# Designing a nanobody against a RelE/ParE family toxin

The surface this nanobody covers takes in part of a helix, a long loop rich in charged side chains, and strands bearing hydrophobic ones. It belongs to a RelE/ParE family toxin from a type II toxin-antitoxin system of the Rhizobium/Agrobacterium group.

Target sequence: MPAKLFWTPKARVDVKSIYIKMREEQPRSSDRYFANIRRKVELLIEHPRLGERHPEVFRTARMLVEAPYVILYEIRPDTDDGPIDTVEIVRVVDGRRDLSALYKT

Starting nanobody: QVQLQESGGGLVQAGGSLRLSCVASGRISGNSPMVWFRQAPGKERKFVAAINSDGTYYAESVKGRFTISRDNAKNTVHLQMNSLKPEDTAVYYCHSLDYRSVAEYWGKGTQVTVSS

In silico complex, binder last:
Amino acid sequence: MPAKLFWTPKARVDVKSIYIKMREEQPRSSDRYFANIRRKVELLIEHPRLGERHPEVFRTARMLVEAPYVILYEIRPDTDDGPIDTVEIVRVVDGRRDLSALYKT
Amino acid sequence: QVQLQESGGGLVQAGGSLRLSCVASGRISGNSPMVWFRQAPGKERKFVAAINSDGTYYAESVKGRFTISRDNAKNTVHLQMNSLKPEDTAVYYCHSLDYRSVAEYWGKGTQVTVSS
């Protein structure tokens, strides 16, 4: 059974902001970037542990790259093996940012 | 800059086997996931298999037939493909993600053709 997918409100805002920026700066590329992010998210539904753990960002963080962005997400249960019930997309952000700083304040 | 180079493709009869290799030139983080995709003519690129520090992952259509493995000392990933079917015919692409540089790399692809 594939995992259930959820998006945090902040992740939805992140993706909308990326879309608006891309339409202004690179309108021909915006649909491709959006499709690539969606494809990576679909992979996570099928393979929730594909993204590696990044506890330096926050304790339960997992990350998958879609350059120049990273998809930060969590799985539930937060285990190294066994079935996964949910995948929750926490943020989609420019990966050149200091990602740990997002969660200090 | 990193370049990925696939090899091992070719023509094989159904039921046969092939072993694909993907060699990275340049520095890739040892934690970076390595992924195989395939693309049949006129279709979208589809996930086949992946390996990361936690384990291996397979598309349902290849599970039990394909095995991904990694040799970090040689910067090489392999895809052992057994019990090949005509539906496996595609160009196979190696793909690497680098968390530290926030970069992704694609190989040029290697053709696999499975005759019935």
């Amino acid at each position: 059974m594939p995992a259930k997918l959820f998006w945090t409100p902040k992740a939805r805002v992140d993706v909308k902001s990326i879309y608006i920026k891309m339409r202004e700066e690179q309108p021909r590329s915006s649909d491709r970037y959006f499709a690539n992010i969606r494809r990576k998210v679909e992979l996570l539904i099928e393979h929730p542990r594909l993204g590696e753990r990044h506890p330096e960002v926050f304790r339960t963080a997992r990350m998958l790259v879609e350059a120049p962005y990273v998809i930060l997400y969590e799985i539930r249960p937060d285990t190294d093996d066994g079935p996964i019930d949910t995948v929750e997309i926490v943020r989609v952000v420019d990966g050149r940012r200091d990602l740990s700083a997002l969660y200090k304040t | 800059q990193v370049q990925l180079q696939e090899s091992g493709g070719g023509l094989v009869q159904a039921g046969g086997s092939l072993r694909l290799s993907c060699v990275a030139s340049g520095r890739i983080s040892g934690n970076s996931p390595m992924v195989w995709f395939r693309q049949a003519p006129g279709k979208e690129r589809k996930f086949v298999a992946a390996i990361n520090s936690d384990g291996t992952y397979y598309a349902e259509s290849v599970k039990g037939r394909f095995t991904i493995s990694r040799d970090n000392a040689k910067n090489t990933v392999h895809l052992q493909m057994n019990s090949l079917k005509p539906e496996d015919t595609a160009v196979y692409y190696c793909h690497s993600l680098d968390y530290r540089s926030v970069a992704e790399y694609w190989g040029k692809g290697t053709q696999v053709t499975v005759s019935s």

All structures and binding outcomes here are computed predictions, not measurements. Residues are numbered sequentially along each chain, not by an antibody scheme. Each variant makes one or more swaps in the template, the best binder so far.

## 1. Pro33→Leu and His95→Gln

What happens when the starting nanobody takes Pro33→Leu in CDR1 and His95→Gln in CDR3?

Result: Predicted affinity rises. Pro33 lies against target Glu52, whereas Leu33 meets target Leu50, a plausible hydrophobic match. His95 only grazes target Lys40, and Gln95 has no steady partner. Elsewhere, binder Glu44 gains a salt bridge to target Arg39, and binder Leu97 leaves target Leu64. Neither swap can be credited alone, and both enter the template.

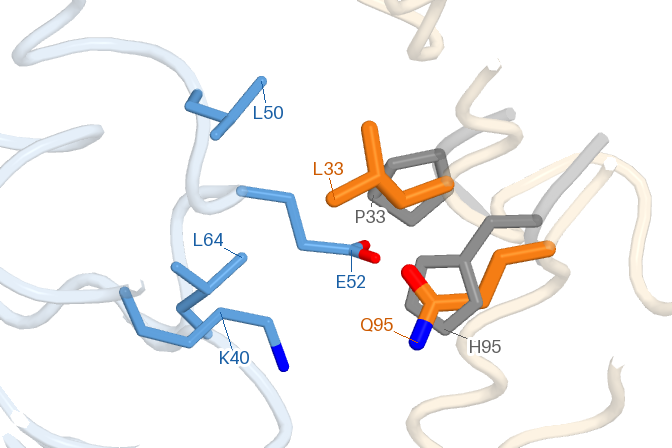
Pro33→Leu and His95→Gln, with old side chains gray, new ones orange, and target Lys40, Leu50, Glu52 and Leu64 blue. Only one of the repeated predictions is pictured each time, with dashes for its possible hydrogen bonds; the text follows the consensus of the predictions, so the two can differ.

## 2. Asp54→Glu

Asp54→Glu lengthens an acidic CDR2 side chain by one carbon. What is the effect?

Result: Computed binding goes up sharply. In the template, Asp54 hardly reaches target Arg62, but Glu54 forms a salt bridge with it, despite the like charge of target Asp80 nearby. Binder Asn52 also gains packing, and Ser53 a hydrogen bond, with target Glu52. The extra reach probably lets this stretch of CDR2 settle against the target. Glu54 is kept.

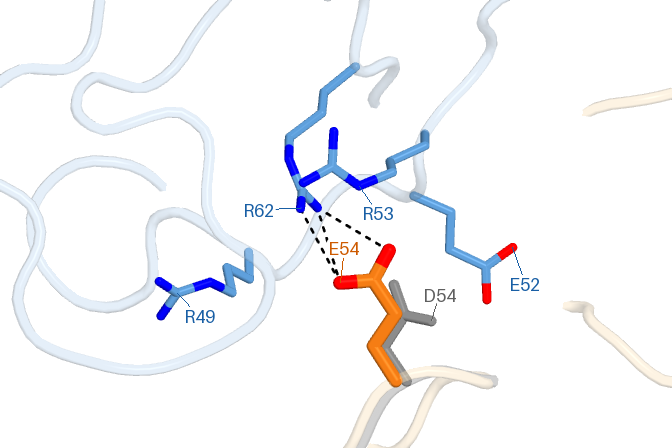
Asp54→Glu with target Arg49, Glu52, Arg53 and Arg62.

## 3. Ser53→Tyr

How does the neighbouring CDR2 position respond to Ser53→Tyr?

Result: The swap is predicted to impair binding. Ser53 hydrogen-bonds to target Glu52 through both backbone and side chain, while Tyr53 holds no steady contact. Binder Asn52 also loses its packing there, and new contacts from binder Glu54 and Tyr99 do not compensate. The site seems to suit a hydroxyl held close to the backbone, so Ser53 stays.

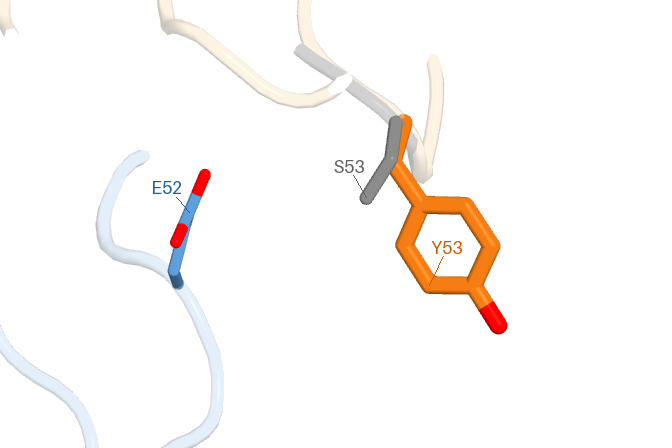
Ser53→Tyr beside target Glu52.

## 4. Tyr57→Leu

What follows from Tyr57→Leu, which trades a CDR2 ring for a branched chain?

Result: Predicted affinity is about the same. Tyr57 rests on target His47, Arg49 and Leu50 and hydrogen-bonds to the Arg49 backbone. Leu57 keeps only Leu50. Gains elsewhere may offset this, as binder Phe37 meets target Leu43 and binder Glu54 bonds to the backbone of target Arg53. The template keeps Tyr57.

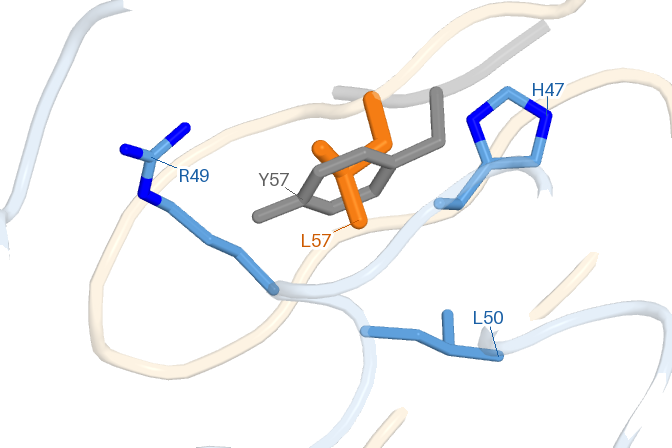
Tyr57→Leu with target His47, Arg49 and Leu50.

## 5. Glu54→Asp, Tyr99→Phe and Ser101→Arg

How does Glu54→Asp fare alongside the CDR3 swaps Tyr99→Phe and Ser101→Arg?

Result: Computed binding goes down. Asp54 gives up the salt bridge to target Arg62. Phe99 retains the tyrosine's contacts with target His54 and Met63 and adds Val65 and Val70, while position 101 has no steady partner either way. Given variant 2, the shorter acid is the likeliest cause. No swap is kept.

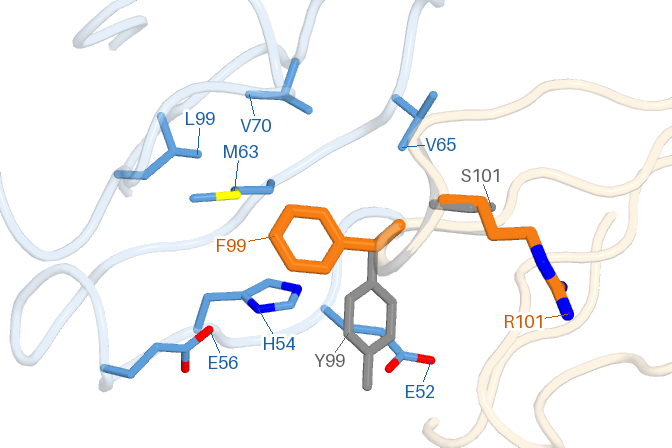
Tyr99→Phe and Ser101→Arg with target residues including His54, Met63, Val65 and Val70.

## 6. Tyr58→Lys

What does a positive charge in CDR2, from Tyr58→Lys, do?

Result: Computed binding holds level. Both residues hydrogen-bond to target His47 through their own backbone, which may explain why the side chain matters little. The template is unchanged.

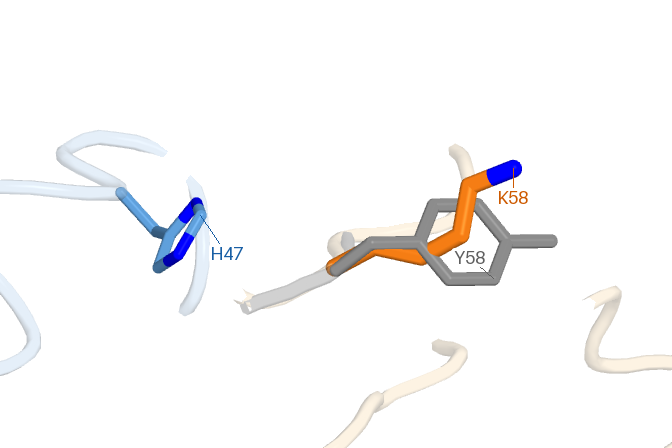
Tyr58→Lys beside target His47.

## 7. Leu97→Ser and Tyr99→His

Leu97→Ser and Tyr99→His put smaller, more polar residues in CDR3. How does the variant compare?

Result: Little changes in predicted affinity. Ser97 touches target Val65 as leucine does, and His99 keeps target His54 but loses Met63. Binder Glu104 gains contact with target Glu66. Neither larger side chain appears essential, but the swaps are not adopted.

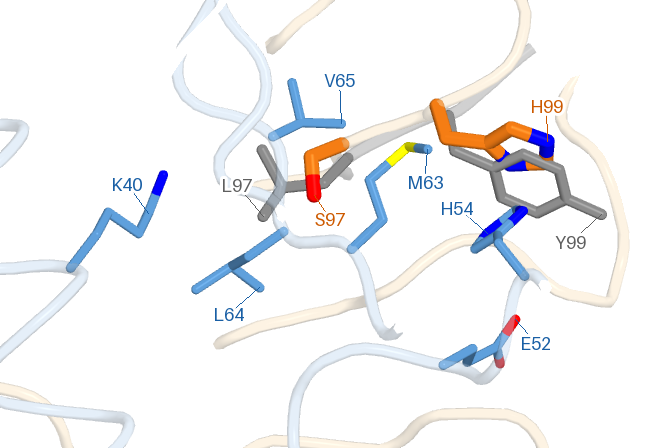
Leu97→Ser and Tyr99→His with target residues including His54, Met63 and Val65.

## 8. Glu54→Gln and Tyr58→Asn

What comes of placing two amides in CDR2 with Glu54→Gln and Tyr58→Asn?

Result: The pair is predicted to leave binding much as it is. Gln54 loses the salt bridge to target Arg62 and only brushes Glu52 and Asp80, while Asn58 preserves the backbone bond to target His47. Since glutamine is as long as glutamate, length may matter more than charge at binder position 54, though the second swap leaves this uncertain. The template stands.

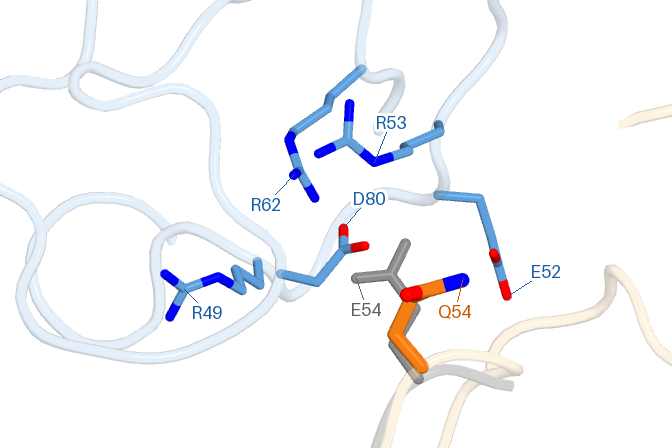
Glu54→Gln with target residues including Glu52, Arg62 and Asp80.

## 9. Ser53→Gln, Tyr99→Arg and Val102→Phe

What is the combined effect of Ser53→Gln, Tyr99→Arg and Val102→Phe?

Result: Predicted affinity falls steeply. Gln53 loses both of serine's hydrogen bonds to target Glu52. Arg99 forms a salt bridge with that glutamate but leaves target Met63. Val102 sits on target Pro68 and Gly95, whereas Phe102 leaves Pro68 and spreads onto residues including Met63, Val65 and Val70. Losing Ser53 plausibly contributes, as in variant 3, and the new contacts do not rescue the variant. It is set aside.

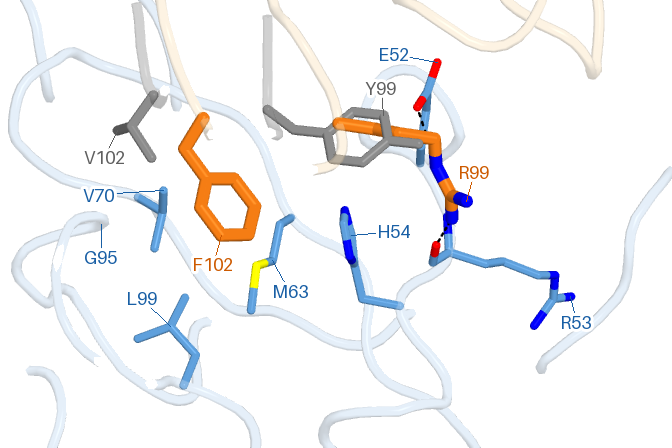
Val102→Phe and Tyr99→Arg with target residues including Glu52, His54, Met63 and Val70.

## 10. Asn52→Ser and Glu54→Tyr

How does CDR2 respond to Asn52→Ser with Glu54→Tyr?

Result: These swaps are predicted to impair binding. Asn52 hydrogen-bonds to the backbone of target Arg49 and Leu50, but the shorter Ser52 finds no lasting partner. Tyr54 trades the bridge to target Arg62 for contacts with Glu52 and the Arg53 backbone, and binder Ser53 loses a hydrogen bond. Either swap could be loosening CDR2, and neither is kept.

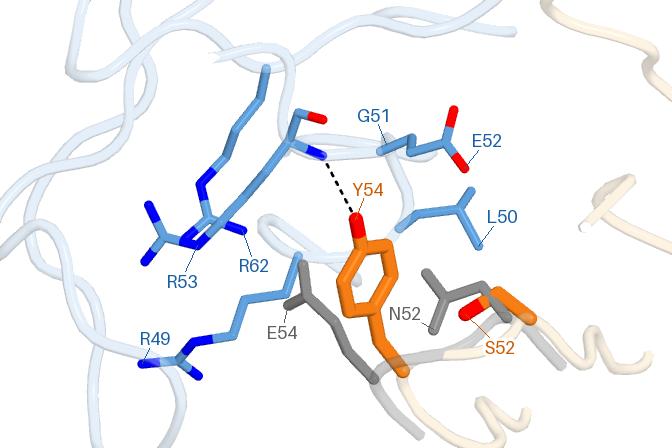
Asn52→Ser and Glu54→Tyr with target residues including Arg49, Leu50, Glu52 and Arg62.

## 11. Ser53→Asp, Glu54→Tyr and Val102→Met

Where do Ser53→Asp, Glu54→Tyr and Val102→Met take the design?

Result: Computed binding goes far down. The variant cannot be placed reliably on the target, so its contacts are unknown. The old residues engage target Glu52, Arg62, Pro68 and Gly95. Asp53 might be repelled by Glu52, but its effect is not isolated. The template stays.

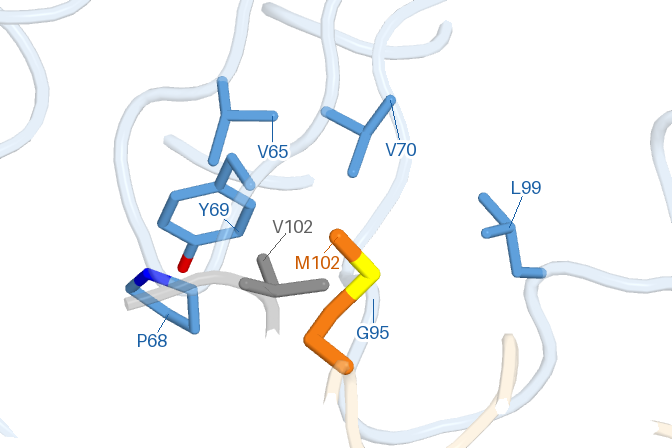
Val102→Met with target residues including Val65, Pro68 and Gly95.

## 12. Asn31→Val, Leu97→Glu and Glu104→Ile

What happens when Asn31→Val in CDR1 accompanies Leu97→Glu and Glu104→Ile in CDR3?

Result: The trio is predicted to improve binding. Glu97 takes over the salt bridge to target Lys40 from Glu104, keeps leucine's contact with target Val65 and adds a hydrogen bond to its backbone. Ile104 also rests on Val65, and the swap removes an acid from beside target Glu66. Position 31 loses only a glancing contact with target Glu52. Moving the charge plausibly preserves attraction while easing repulsion. All three swaps join the template.

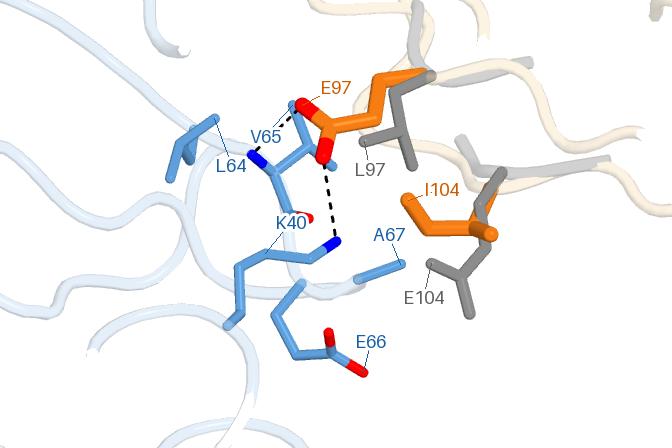
Leu97→Glu and Glu104→Ile with target residues including Lys40, Val65 and Glu66.

## 13. Leu33→Gln, Ser53→Tyr and Val102→Glu

Leu33→Gln, Ser53→Tyr and Val102→Glu alter one position in each CDR. What follows?

Result: Predicted affinity drops a long way, and no dependable bound arrangement emerges. Polar residues replace hydrophobic ones that lie against target Leu50, Pro68 and Gly95, and the serine that bonds to target Glu52 is gone. Ser53→Tyr is unfavorable alone in variant 3, and the others may add to its cost. None is carried forward.

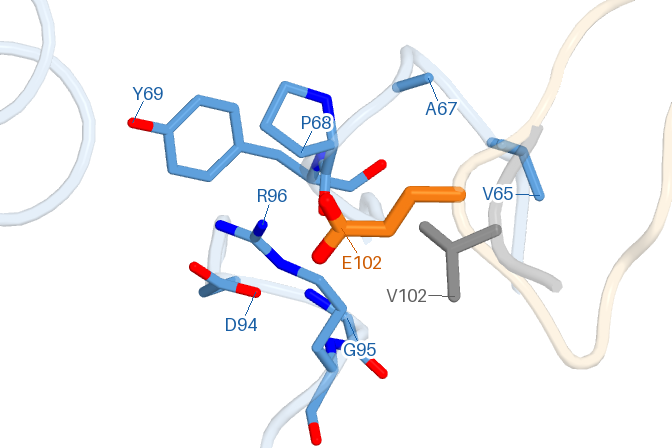
Val102→Glu, laid onto the template's pose, with target residues including Pro68, Gly95 and Arg96.

## 14. Glu97→Leu

With Ile104 in place, what does Glu97→Leu do?

Result: Computed binding goes down sharply. Leu97 still touches target Val65, but the backbone hydrogen bond and the bridge to target Lys40 vanish, and added contacts from binder Tyr99 do not compensate. Earlier templates carry Leu97 with Glu104 serving Lys40. This variant has neither acid, which suggests that the lysine needs a partner. Glu97 stays.

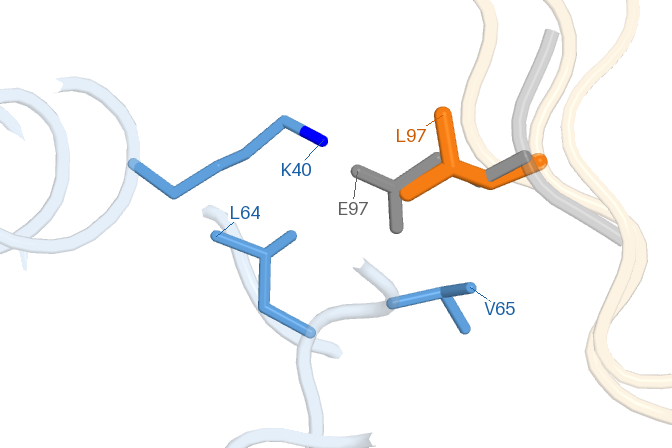
Glu97→Leu with target Lys40, Leu64 and Val65.

## 15. Glu54→Tyr and Glu97→Arg

How does the binder fare with Glu54→Tyr and Glu97→Arg?

Result: Predicted affinity falls heavily. The new contacts cannot be read because the modelled complex is too uncertain. The swaps remove the acids paired with target Arg62 and Lys40, and Arg97 could repel that lysine. The template keeps both glutamates.

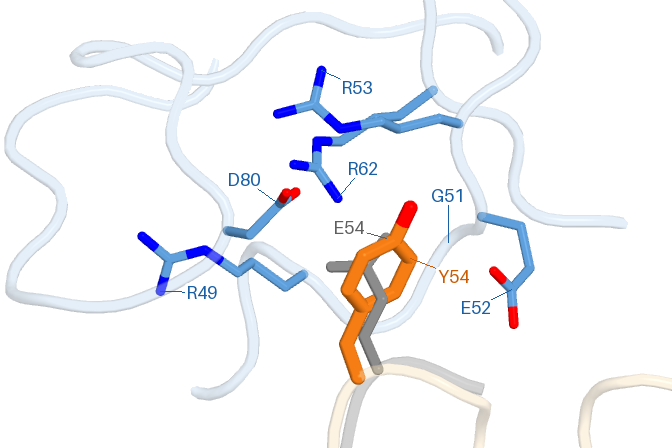
Glu54→Tyr with target residues including Glu52, Arg53, Arg62 and Asp80.

## 16. Leu33→Glu and Tyr99→Phe

What is the effect of pairing Leu33→Glu with Tyr99→Phe?

Result: The pair is predicted to impair binding severely, leaving no trustworthy placement. In the template, Leu33 contacts target Leu50 and Tyr99 contacts target His54. Phe99 packs readily in variant 5, so suspicion leans toward an acid beside hydrophobic Leu50, though this is unproven. Both swaps are dropped.

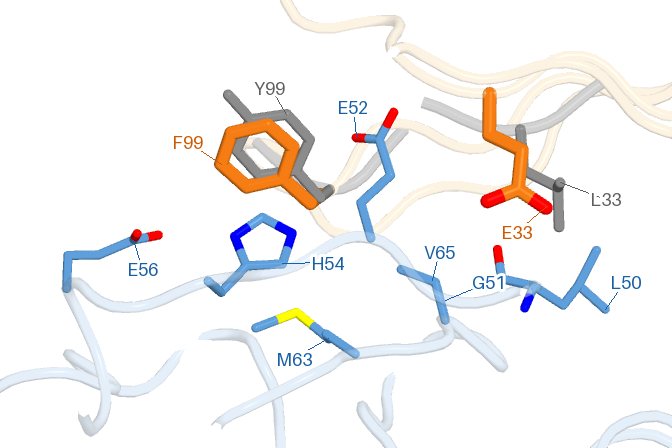
Leu33→Glu and Tyr99→Phe with target residues including Leu50, Glu52 and His54.

## 17. Asp98→Met and Ala103→Trp

What do two larger hydrophobic residues in CDR3, from Asp98→Met and Ala103→Trp, bring?

Result: There is a large fall in computed binding. Asp98 skims target Val65, and Ala103 skims Val65 and Ala67. Afterwards Met98 has no steady contact and Trp103 just brushes Val65. These small differences do not explain the outcome. The template is unchanged.

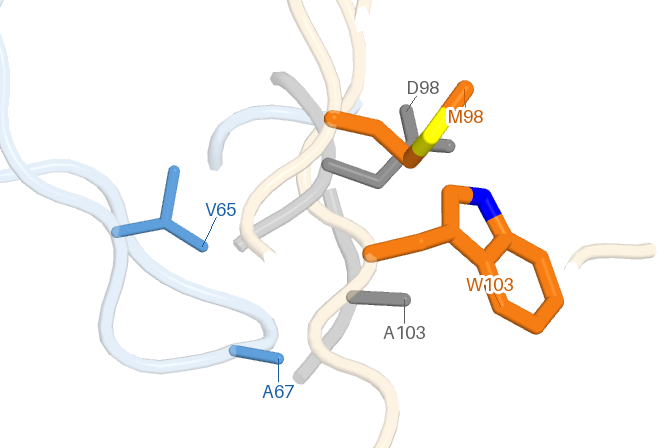
Asp98→Met and Ala103→Trp with target Val65 and Ala67.

## 18. Tyr57→Ser

Tyr57→Ser keeps a hydroxyl but removes the ring. How does it compare?

Result: Predicted affinity stays roughly level. Ser57 retains target His47 but loses Arg49 and Leu50, and binder Glu44 loses its bridge to target Arg39. Meanwhile binder Phe47 picks up Leu50, and binder Glu54 bonds to the backbone of target Arg53. As in variant 4, other residues seem to compensate. The swap is not adopted.

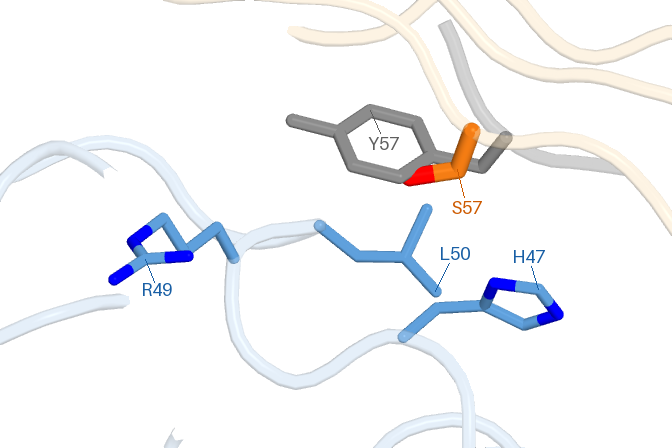
Tyr57→Ser with target His47, Arg49 and Leu50.

## 19. Leu33→Phe, Glu54→Phe and Glu97→Leu

How does a more hydrophobic face, made by Leu33→Phe, Glu54→Phe and Glu97→Leu, perform?

Result: Computed binding goes down greatly, and the binder's position becomes uncertain. The acids facing target Arg62 and Lys40 are lost, and a ring replaces the leucine against target Leu50. Glu97→Leu alone is very costly in variant 14, so the phenylalanines cannot be judged. The template stands.

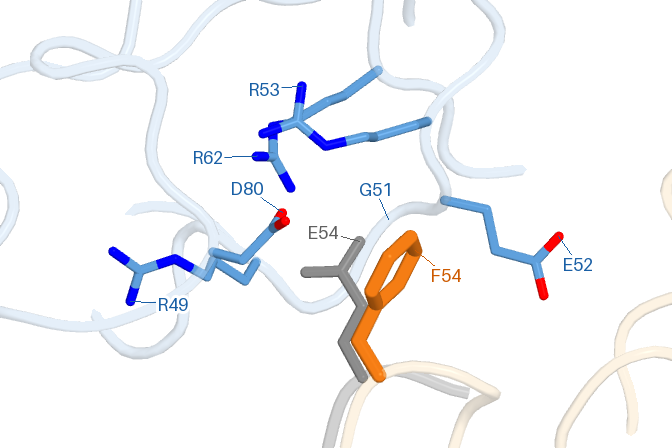
Glu54→Phe with target residues including Glu52, Arg53, Arg62 and Asp80.

## The final design and what the target favors

The best design is variant 12, with predicted affinity far above that of the start. It carries Asn31→Val, Pro33→Leu, Asp54→Glu, His95→Gln, Leu97→Glu and Glu104→Ile.

Final nanobody: QVQLQESGGGLVQAGGSLRLSCVASGRISGVSLMVWFRQAPGKERKFVAAINSEGTYYAESVKGRFTISRDNAKNTVHLQMNSLKPEDTAVYYCQSEDYRSVAIYWGKGTQVTVSS

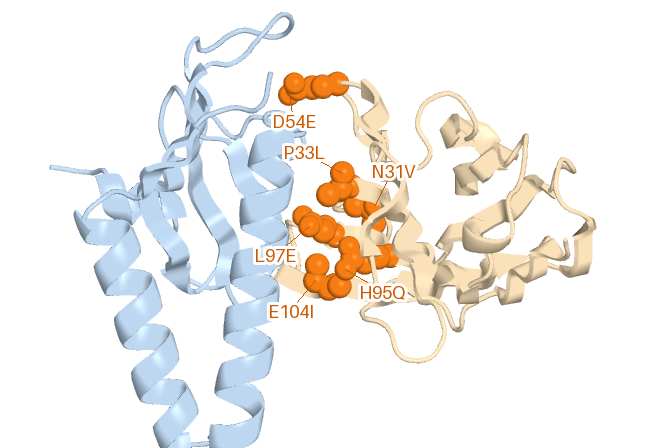
The final complex, with the target pale blue, the binder pale orange and side chains that differ from the start as orange spheres.

The predictions favor a polar CDR2 fitted to the target's loop. Binder Asn52 bonds to the backbone of target Arg49 and Leu50, and small Ser53 bonds to target Glu52. Binder position 54 prefers glutamate, which reaches target Arg62, over the shorter aspartate, though glutamine appears tolerated.

In CDR3 they favor an acid for target Lys40, best supplied here by Glu97 with Ile104 against target Val65. Modest hydrophobic residues appear to suit binder position 33, on target Leu50, and position 102, on target Pro68 and Gly95, although that evidence comes from combined swaps. Binder positions 57 and 58 accept varied side chains.

The predictions disfavor leaving target Lys40 unpaired or enlarging binder Ser53. More tentatively, they disfavor polar residues at binder position 33 and added bulk at 98 and 103 together.